User: The target is a blue (type 1) copper domain-containing protein from unclassified Gemmatimonadota.

Target sequence: MPLHLKRFAPWFHGAGRTSVPPAAVAGVAADVRMAIYKFGTDSVTIAAGQAVRWINDDPVEHTVTFDGTEGGSPVLPHNGTFIHRFDKPGRYTYHCTPHPFMKGVVIVK

Starting minibinder sequence: GIIRLNLDGIVIEVEDEEARRDAKRYAREVLELVRSDPKYRRKIPENAEVRVMIMRDDDGRLIVELMVRERGLFMAVLIAEEENGRFVPRFDAR

Predicted structure:
């Protein structure tokens, strides 16, 4: 099949051929999309005091579950989002609870 | 949108319109993979709520996830991708 219809992108060609960028949110320095059982940018670097936004493009449920003591997101349905601010420099690894092979890291400087 | 089908009490969700016609067959094939391998079968308790999701990746390959409800969350048992007319495990769930 030479032409792909991404299940997480809008089905409409033209204005909707890819996922619609979410509206900008003050303090969010990076968007991480969850698509096809992957964190789309599995490593992001931000400054202390900035936030990361996760967006679930998959029709299955995902979570952002921090490996440390930071907690995590609720269950994120399709189009669900999660925003987390990081106030301290550090390396914050995370995974998806339903799909523990899905892994990522936020580096805060 | 997502189309829901029922196969012997198992909910099948299909996003891909082309796959809708064969969705029950795909679900049966993946169920058989799970039942034939103790690594996967032991992850499905008796009377567990099982759900199947059928989708395509960016290359148009069919992906079928079989999942079970655990403590309010659907946990992956097997994610398989269609290759040469057969479903092959793509990821181990855990």
């Amino acid at each position: 099949m030479p032409l792909h219809l991404k299940r997480f992108a809008p089905w409409f060609h033209g204005a909707g051929r890819t996922s619609v960028p979410p509206a900008a949110v003050a303090g969010v320095a990076a968007d991480v999309r969850m698509a096809i059982y992957k964190f789309g940018t599995d490593s992001v670097t931000i400054a202390a005091g900035q936030a990361v936004r996760w967006i679930n493009d998959d029709p299955v449920e995902h979570t952002v579950t921090f490996d440390g003591t930071e907690g995590g997101s609720p269950v994120l349905p399709h189009n669900g989002t999660f925003i987390h601010r990081f106030d301290k420099p550090g390396r914050y690894t995370y995974h998806c609870t339903p799909h523990p092979f899905m892994k990522g890291v936020v580096i805060v400087k | 949108g997502i189309i829901r089908l029922n196969l012997d009490g198992i909910v099948i969700e299909v996003e891909d319109e082309e796959a809708r016609r064969d969705a029950k067959r795909y679900a049966r094939e993946v169920l058989e993979l799970v039942r034939s391998d103790p690594k996967y079968r032991r992850k499905i308790p008796e009377n567990a709520e099982v759900r199947v999701m059928i989708m395509r990746d960016d290359d148009g390959r069919l992906i079928v996830e079989l999942m079970v409800r655990e403590r309010g969350l659907f946990m992956a048992v097997l994610i398989a991708e269609e290759e040469n007319g057969r479903f092959v495990p793509r990821f181990d769930a855990r």

All structures and binding outcomes here are computed by a prediction model rather than measured.

What happens to a mutant of the binder carrying M55Y and M75V?

Advisor: Predicted binding is far weaker, so the parent sequence stays. In the parent, Met55 on strand 3 rests against the target's Ile36, Tyr37 and Pro59, while Met75 on strand 5 meets target Thr97 and Pro98. The mutant cannot be placed reliably. A rigid tyrosine or a short valine may fit poorly where a flexible methionine sat, but either swap could be responsible.

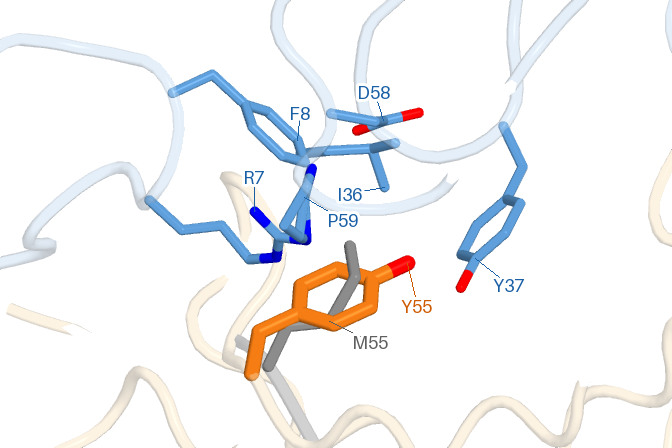
M55Y near target Ile36, Tyr37 and Pro59, with the mutant laid onto the parent's pose, the old side chain gray, the new one orange and target residues blue. Each close-up shows one of several predicted models, with close polar atoms joined by dashes; the text follows the consensus of the predictions, so the two can differ.

User: What about E18Q with D57K?

Advisor: Predicted affinity is about the same, and neither swap is kept. Binder loop position 18 makes no lasting contact with either side chain. On strand 3, Asp57 only grazes target Ile36, whereas lysine lies against it, probably using its hydrocarbon stem. Binder Phe91 meanwhile loses target Tyr37, which may offset that gain.

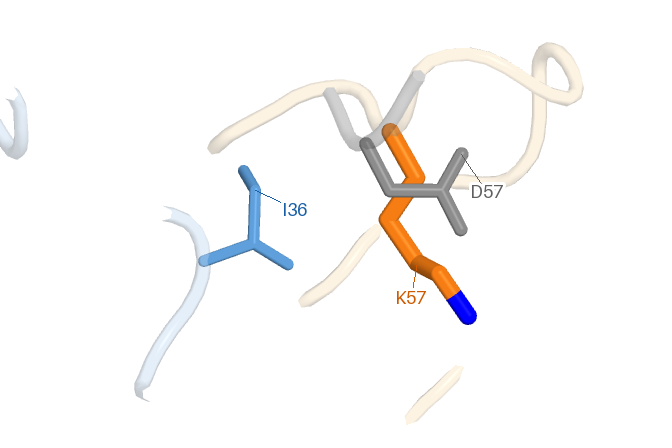
D57K beside target Ile36.

User: How does a mutant with E15V and D58A fare?

Advisor: It performs much like the parent in silico and is not carried forward. Both positions are in binder loops. Glu15 forms a salt bridge with target Arg7, which valine trades for nonpolar contact with target Pro59. Alanine at 58 gives up the aspartate's faint touch on target Ile36. The salt bridge appears dispensable, at least in this combination.

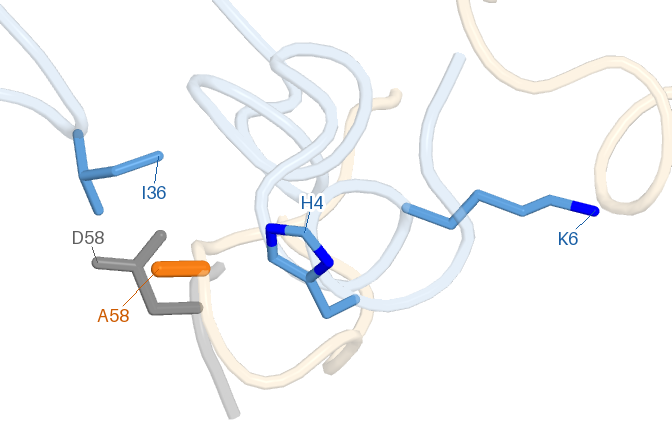
D58A with target His4, Lys6 and Ile36.

User: And M53W together with G60T?

Advisor: Predicted binding is weaker, so the parent stands. Tryptophan at 53, on strand 3, touches target Pro59 and Val60 just as methionine does, but the binder settles in a different position. On strand 4, threonine loses Gly60's marginal contact with target His4. The large ring may crowd its site, or threonine may restrict a backbone suited to glycine; this pair cannot distinguish the two.

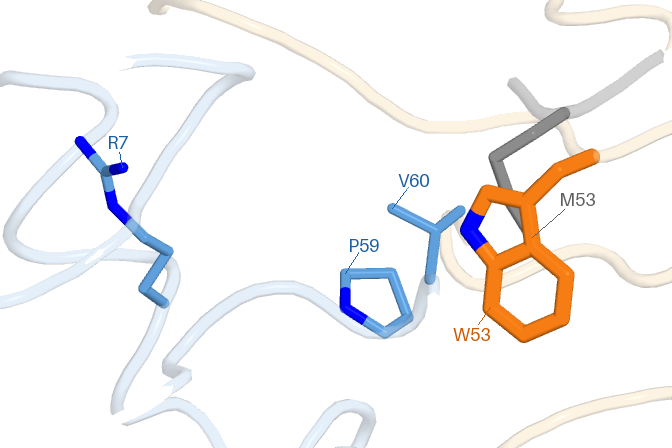
M53W with target Arg7, Pro59 and Val60.

User: What does L73A do by itself?

Advisor: The mutant underperforms badly in silico and is dropped. Leu73, on binder strand 5, nestles against target Val75 and Thr97, and with alanine no dependable binding arrangement emerges. A lone methyl group probably cannot reach those residues, which suggests that leucine's nonpolar bulk helps anchor the binder.

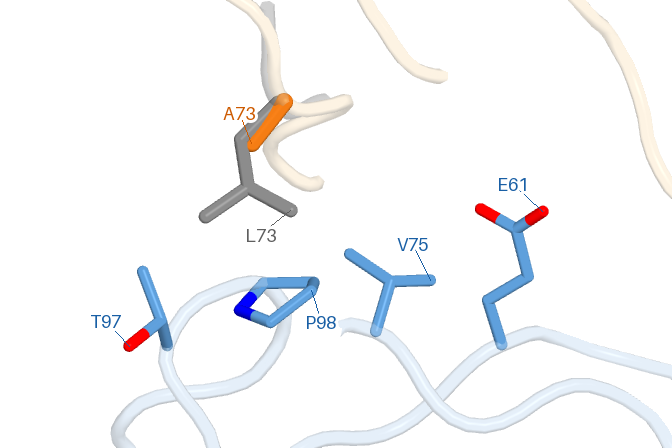
L73A with target Glu61, Val75, Thr97 and Pro98.

User: Suppose the swaps are I79L and F91Y.

Advisor: Predicted affinity is higher, and this mutant becomes the parent sequence. Binder Ile79 on strand 5 and Phe91 in a loop both lean on target Tyr37 and Phe101. Leucine keeps both partners, while tyrosine keeps only Phe101. The binder also repositions, and its Leu73 loses target Thr97. Both swaps preserve chemistry suited to an aromatic patch, but the contacts do not explain the gain, and neither can be credited alone.

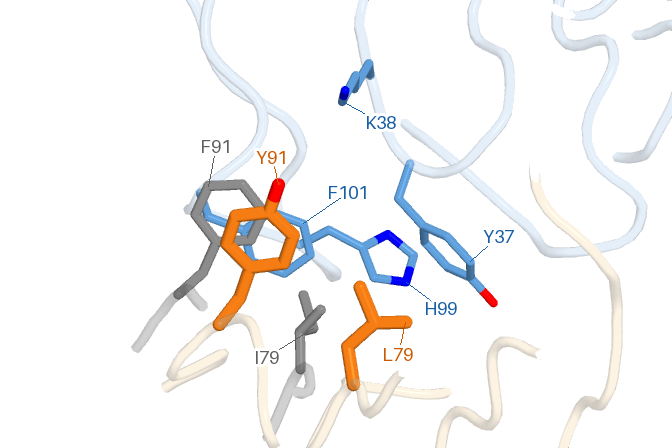
F91Y and I79L with target Tyr37, Lys38, His99 and Phe101.

User: From that parent, what comes of D58E and E65Q?

Advisor: Predicted binding is much weaker, and both swaps are discarded. In this parent, binder Asp58 contacts target Phe8 and Ile36. Glu65, on strand 4, lies against target Tyr37 and hydrogen-bonds to it and to His99. The mutant has no trustworthy pose. Glutamine replaces a charged acceptor oxygen with a donor group, which could upset those bonds, though the longer side chain at 58 may also be at fault.

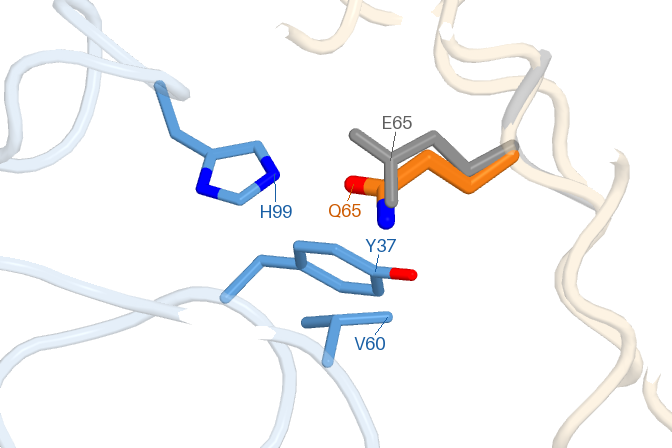
E65Q near target Tyr37, Val60 and His99, with the mutant laid onto the parent's pose.

User: How about L79M with Y91I?

Advisor: This pair lowers predicted affinity, leaving the parent in place. Met79 still reaches target Tyr37 and Phe101, and Ile91 still meets Phe101, but binder Ile63 loses its contact with Tyr37. A more flexible chain at 79 or the missing ring at 91 might make a looser fit against these aromatic residues.

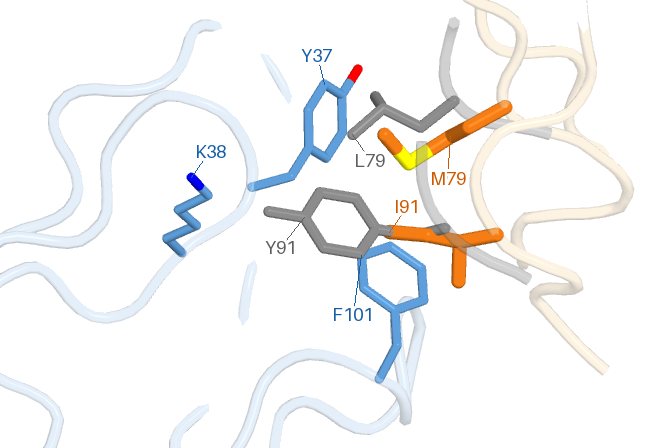
L79M and Y91I with target Tyr37, Lys38 and Phe101.

User: What is the effect of M53S?

Advisor: It underperforms the parent in silico and is not kept. Binder Met53 covers target Pro59 and Val60, whereas small, polar serine only brushes them and Tyr37. Contacts appear elsewhere, between binder Ile2 and target His78, binder Glu65 and target His99, and binder Met67 and target Val60. They apparently cannot make up for the lost nonpolar cover.

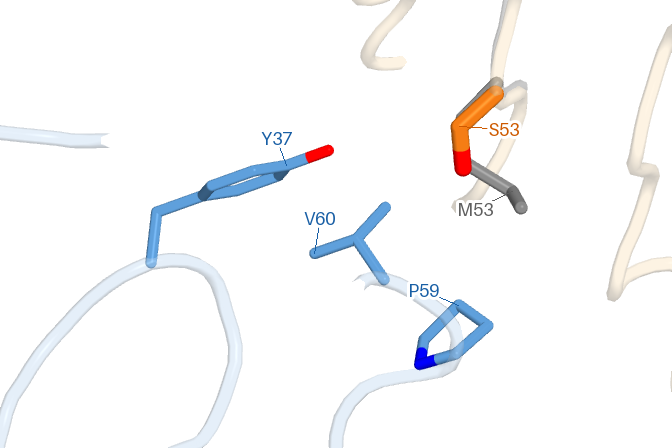
M53S with target Tyr37, Pro59 and Val60.

User: And a mutant combining E15Q and F74H?

Advisor: Predicted binding is essentially unchanged, so the parent stays. Binder Glu15, which in this parent just skims target Pro59, gives way to a glutamine that rests on it. On strand 5, Phe74 lightly touches target Glu61 and Pro98, while His74 makes a hydrogen bond to Glu61 involving the backbone. Together, these added contacts bring no clear benefit.

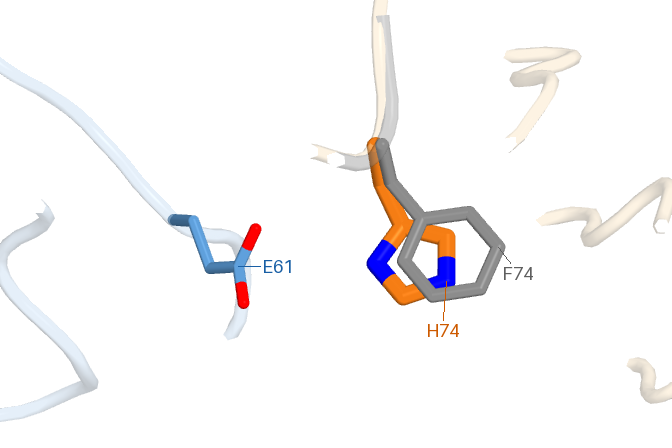
F74H beside target Glu61.

User: What if L79M is the only swap?

Advisor: Predicted affinity is lower, and leucine is retained. Methionine touches the same target residues, Tyr37 and Phe101, so the list of partners does not explain the loss. A branched side chain may fit these rings more snugly, with less flexibility to give up on binding. This swap could also account for the earlier decline alongside Y91I, leaving that swap's own effect uncertain.

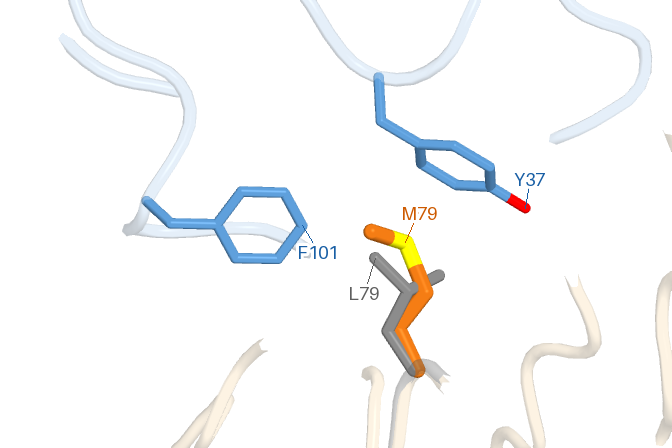
L79M with target Tyr37 and Phe101, the parent binder laid onto the new pose.

User: Where do D58E and M75E lead?

Advisor: To far weaker predicted binding, so neither is adopted. At binder position 58, glutamate keeps target Ile36 but loses Phe8. At 75, methionine's contact with target Thr97 and Pro98 dwindles to a glancing touch on Pro98, and the binder moves. A charge is plausibly unwelcome on that uncharged patch. However, D58E also features in the large drop with E65Q, so it could contribute to both.

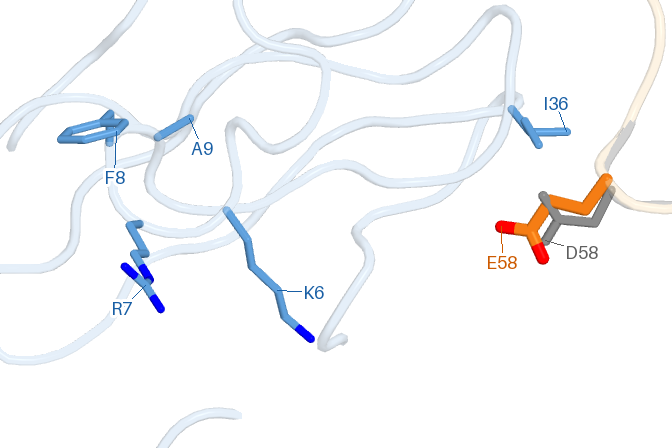
D58E with target Lys6, Arg7, Phe8, Ala9 and Ile36.

User: What about M55K and Y91G?

Advisor: In silico, this mutant underperforms by a wide margin and is set aside. The binder's position becomes too uncertain to read contacts from. Lysine puts a charge where Met55 meets the largely nonpolar target residues Ile36, Tyr37 and Pro59, and glycine removes the ring that lies against target Phe101. Either could be costly.

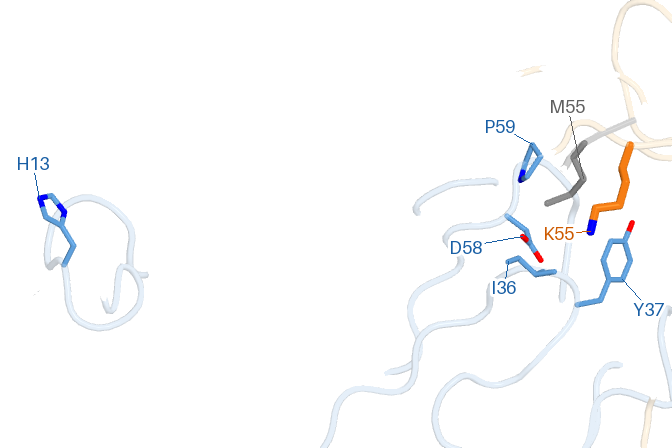
M55K with target His13, Ile36, Tyr37, Asp58 and Pro59.

User: Does D59E change anything?

Advisor: Predicted affinity holds about level, and the parent is unchanged. Asp59, in a binder loop, has only a slight contact with target His4, and glutamate has no persistent one. The swap keeps the charge at what seems to be a peripheral position.

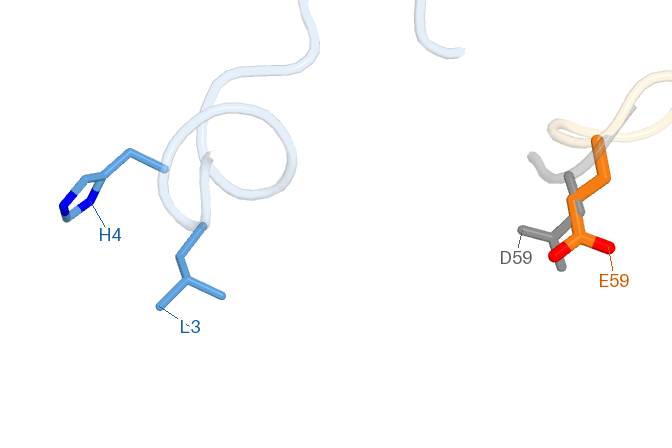
D59E with target Leu3 and His4.

User: How does F74W do?

Advisor: It outperforms the parent in silico and becomes the new parent sequence. Like phenylalanine, tryptophan only grazes target Glu61 and Pro98, although the binder sits differently on the target. The gain belongs to this single swap, but direct contacts do not explain it. The larger ring may help indirectly, perhaps by adjusting how strand 5 presents the neighboring Leu73 and Met75.

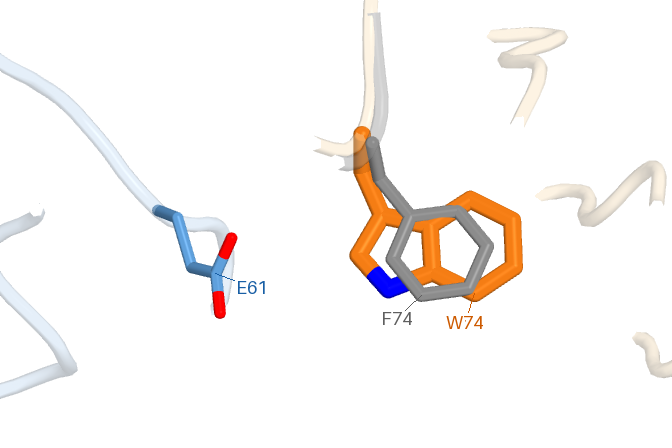
F74W beside target Glu61.

User: And L79I with A93W on that parent?

Advisor: Predicted binding is stronger, and both swaps are kept. Position 79 returns to isoleucine, still against target Tyr37 and Phe101. In a binder loop, Ala93 scarcely reaches target Pro100, whereas tryptophan lies against both Pro100 and Phe101. Binder Leu73 also regains target Thr97, and binder Tyr91 gains target Tyr37. A broad ring suits proline and phenylalanine surfaces, making Trp93 a plausible contributor, but its effect is not separated from that of L79I.

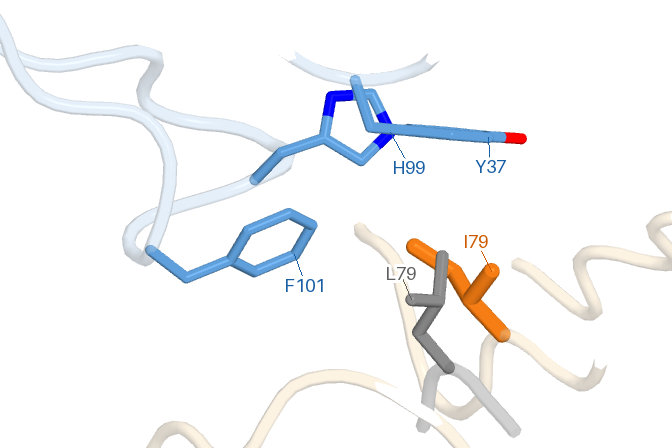
L79I with target Tyr37, His99 and Phe101.

User: Which design is best overall?

Advisor: That last mutant, which differs from the start by F74W, F91Y and A93W. Its predicted binding is far stronger than the starting design's, and its interface is modelled with confidence.

Final sequence: GIIRLNLDGIVIEVEDEEARRDAKRYAREVLELVRSDPKYRRKIPENAEVRVMIMRDDDGRLIVELMVRERGLWMAVLIAEEENGRFVPRYDWR

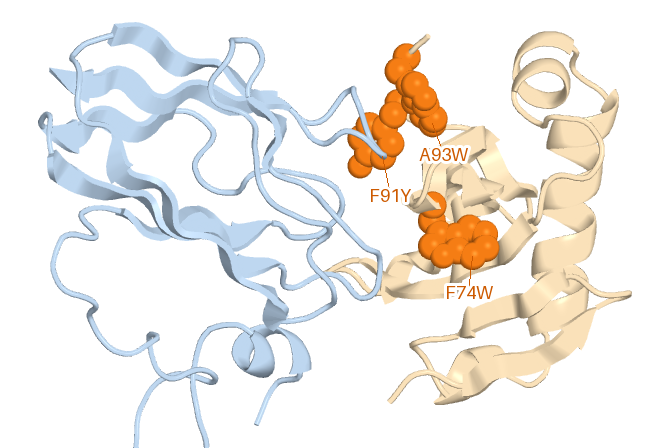
The whole final complex, with the target pale blue, the binder pale orange and side chains that differ from the start as orange spheres.

User: What does this target want from a binder?

Advisor: The predictions favor nonpolar side chains, mostly on the binder's strands, covering the target's loops. Binder Met53 and Met55 cover target Pro59, with Val60 on one side and Ile36 and Tyr37 on the other. Binder Leu73 and Met75 cover target Val75, Thr97 and Pro98. Target Tyr37, Pro100 and Phe101 suit branched isoleucine or leucine at binder position 79, with aromatic rings at 91 and 93. Tryptophan is preferred at 74, despite its light contact.

Binder Glu65 supplies hydrogen bonds to target Tyr37 and His99, and Ala76 forms a backbone-to-backbone bond with target Pro98. Binder positions 15, 18, 57 and 59 appear tolerant of the swaps tried.

The clearest things to avoid, each predicted to weaken binding alone, are alanine at 73, serine at 53 and methionine at 79. Paired swaps also caution against tyrosine or lysine at 55, valine or glutamate at 75, tryptophan at 53, threonine at 60, glutamate at 58, glutamine at 65 and glycine at 91, though their individual effects remain unresolved.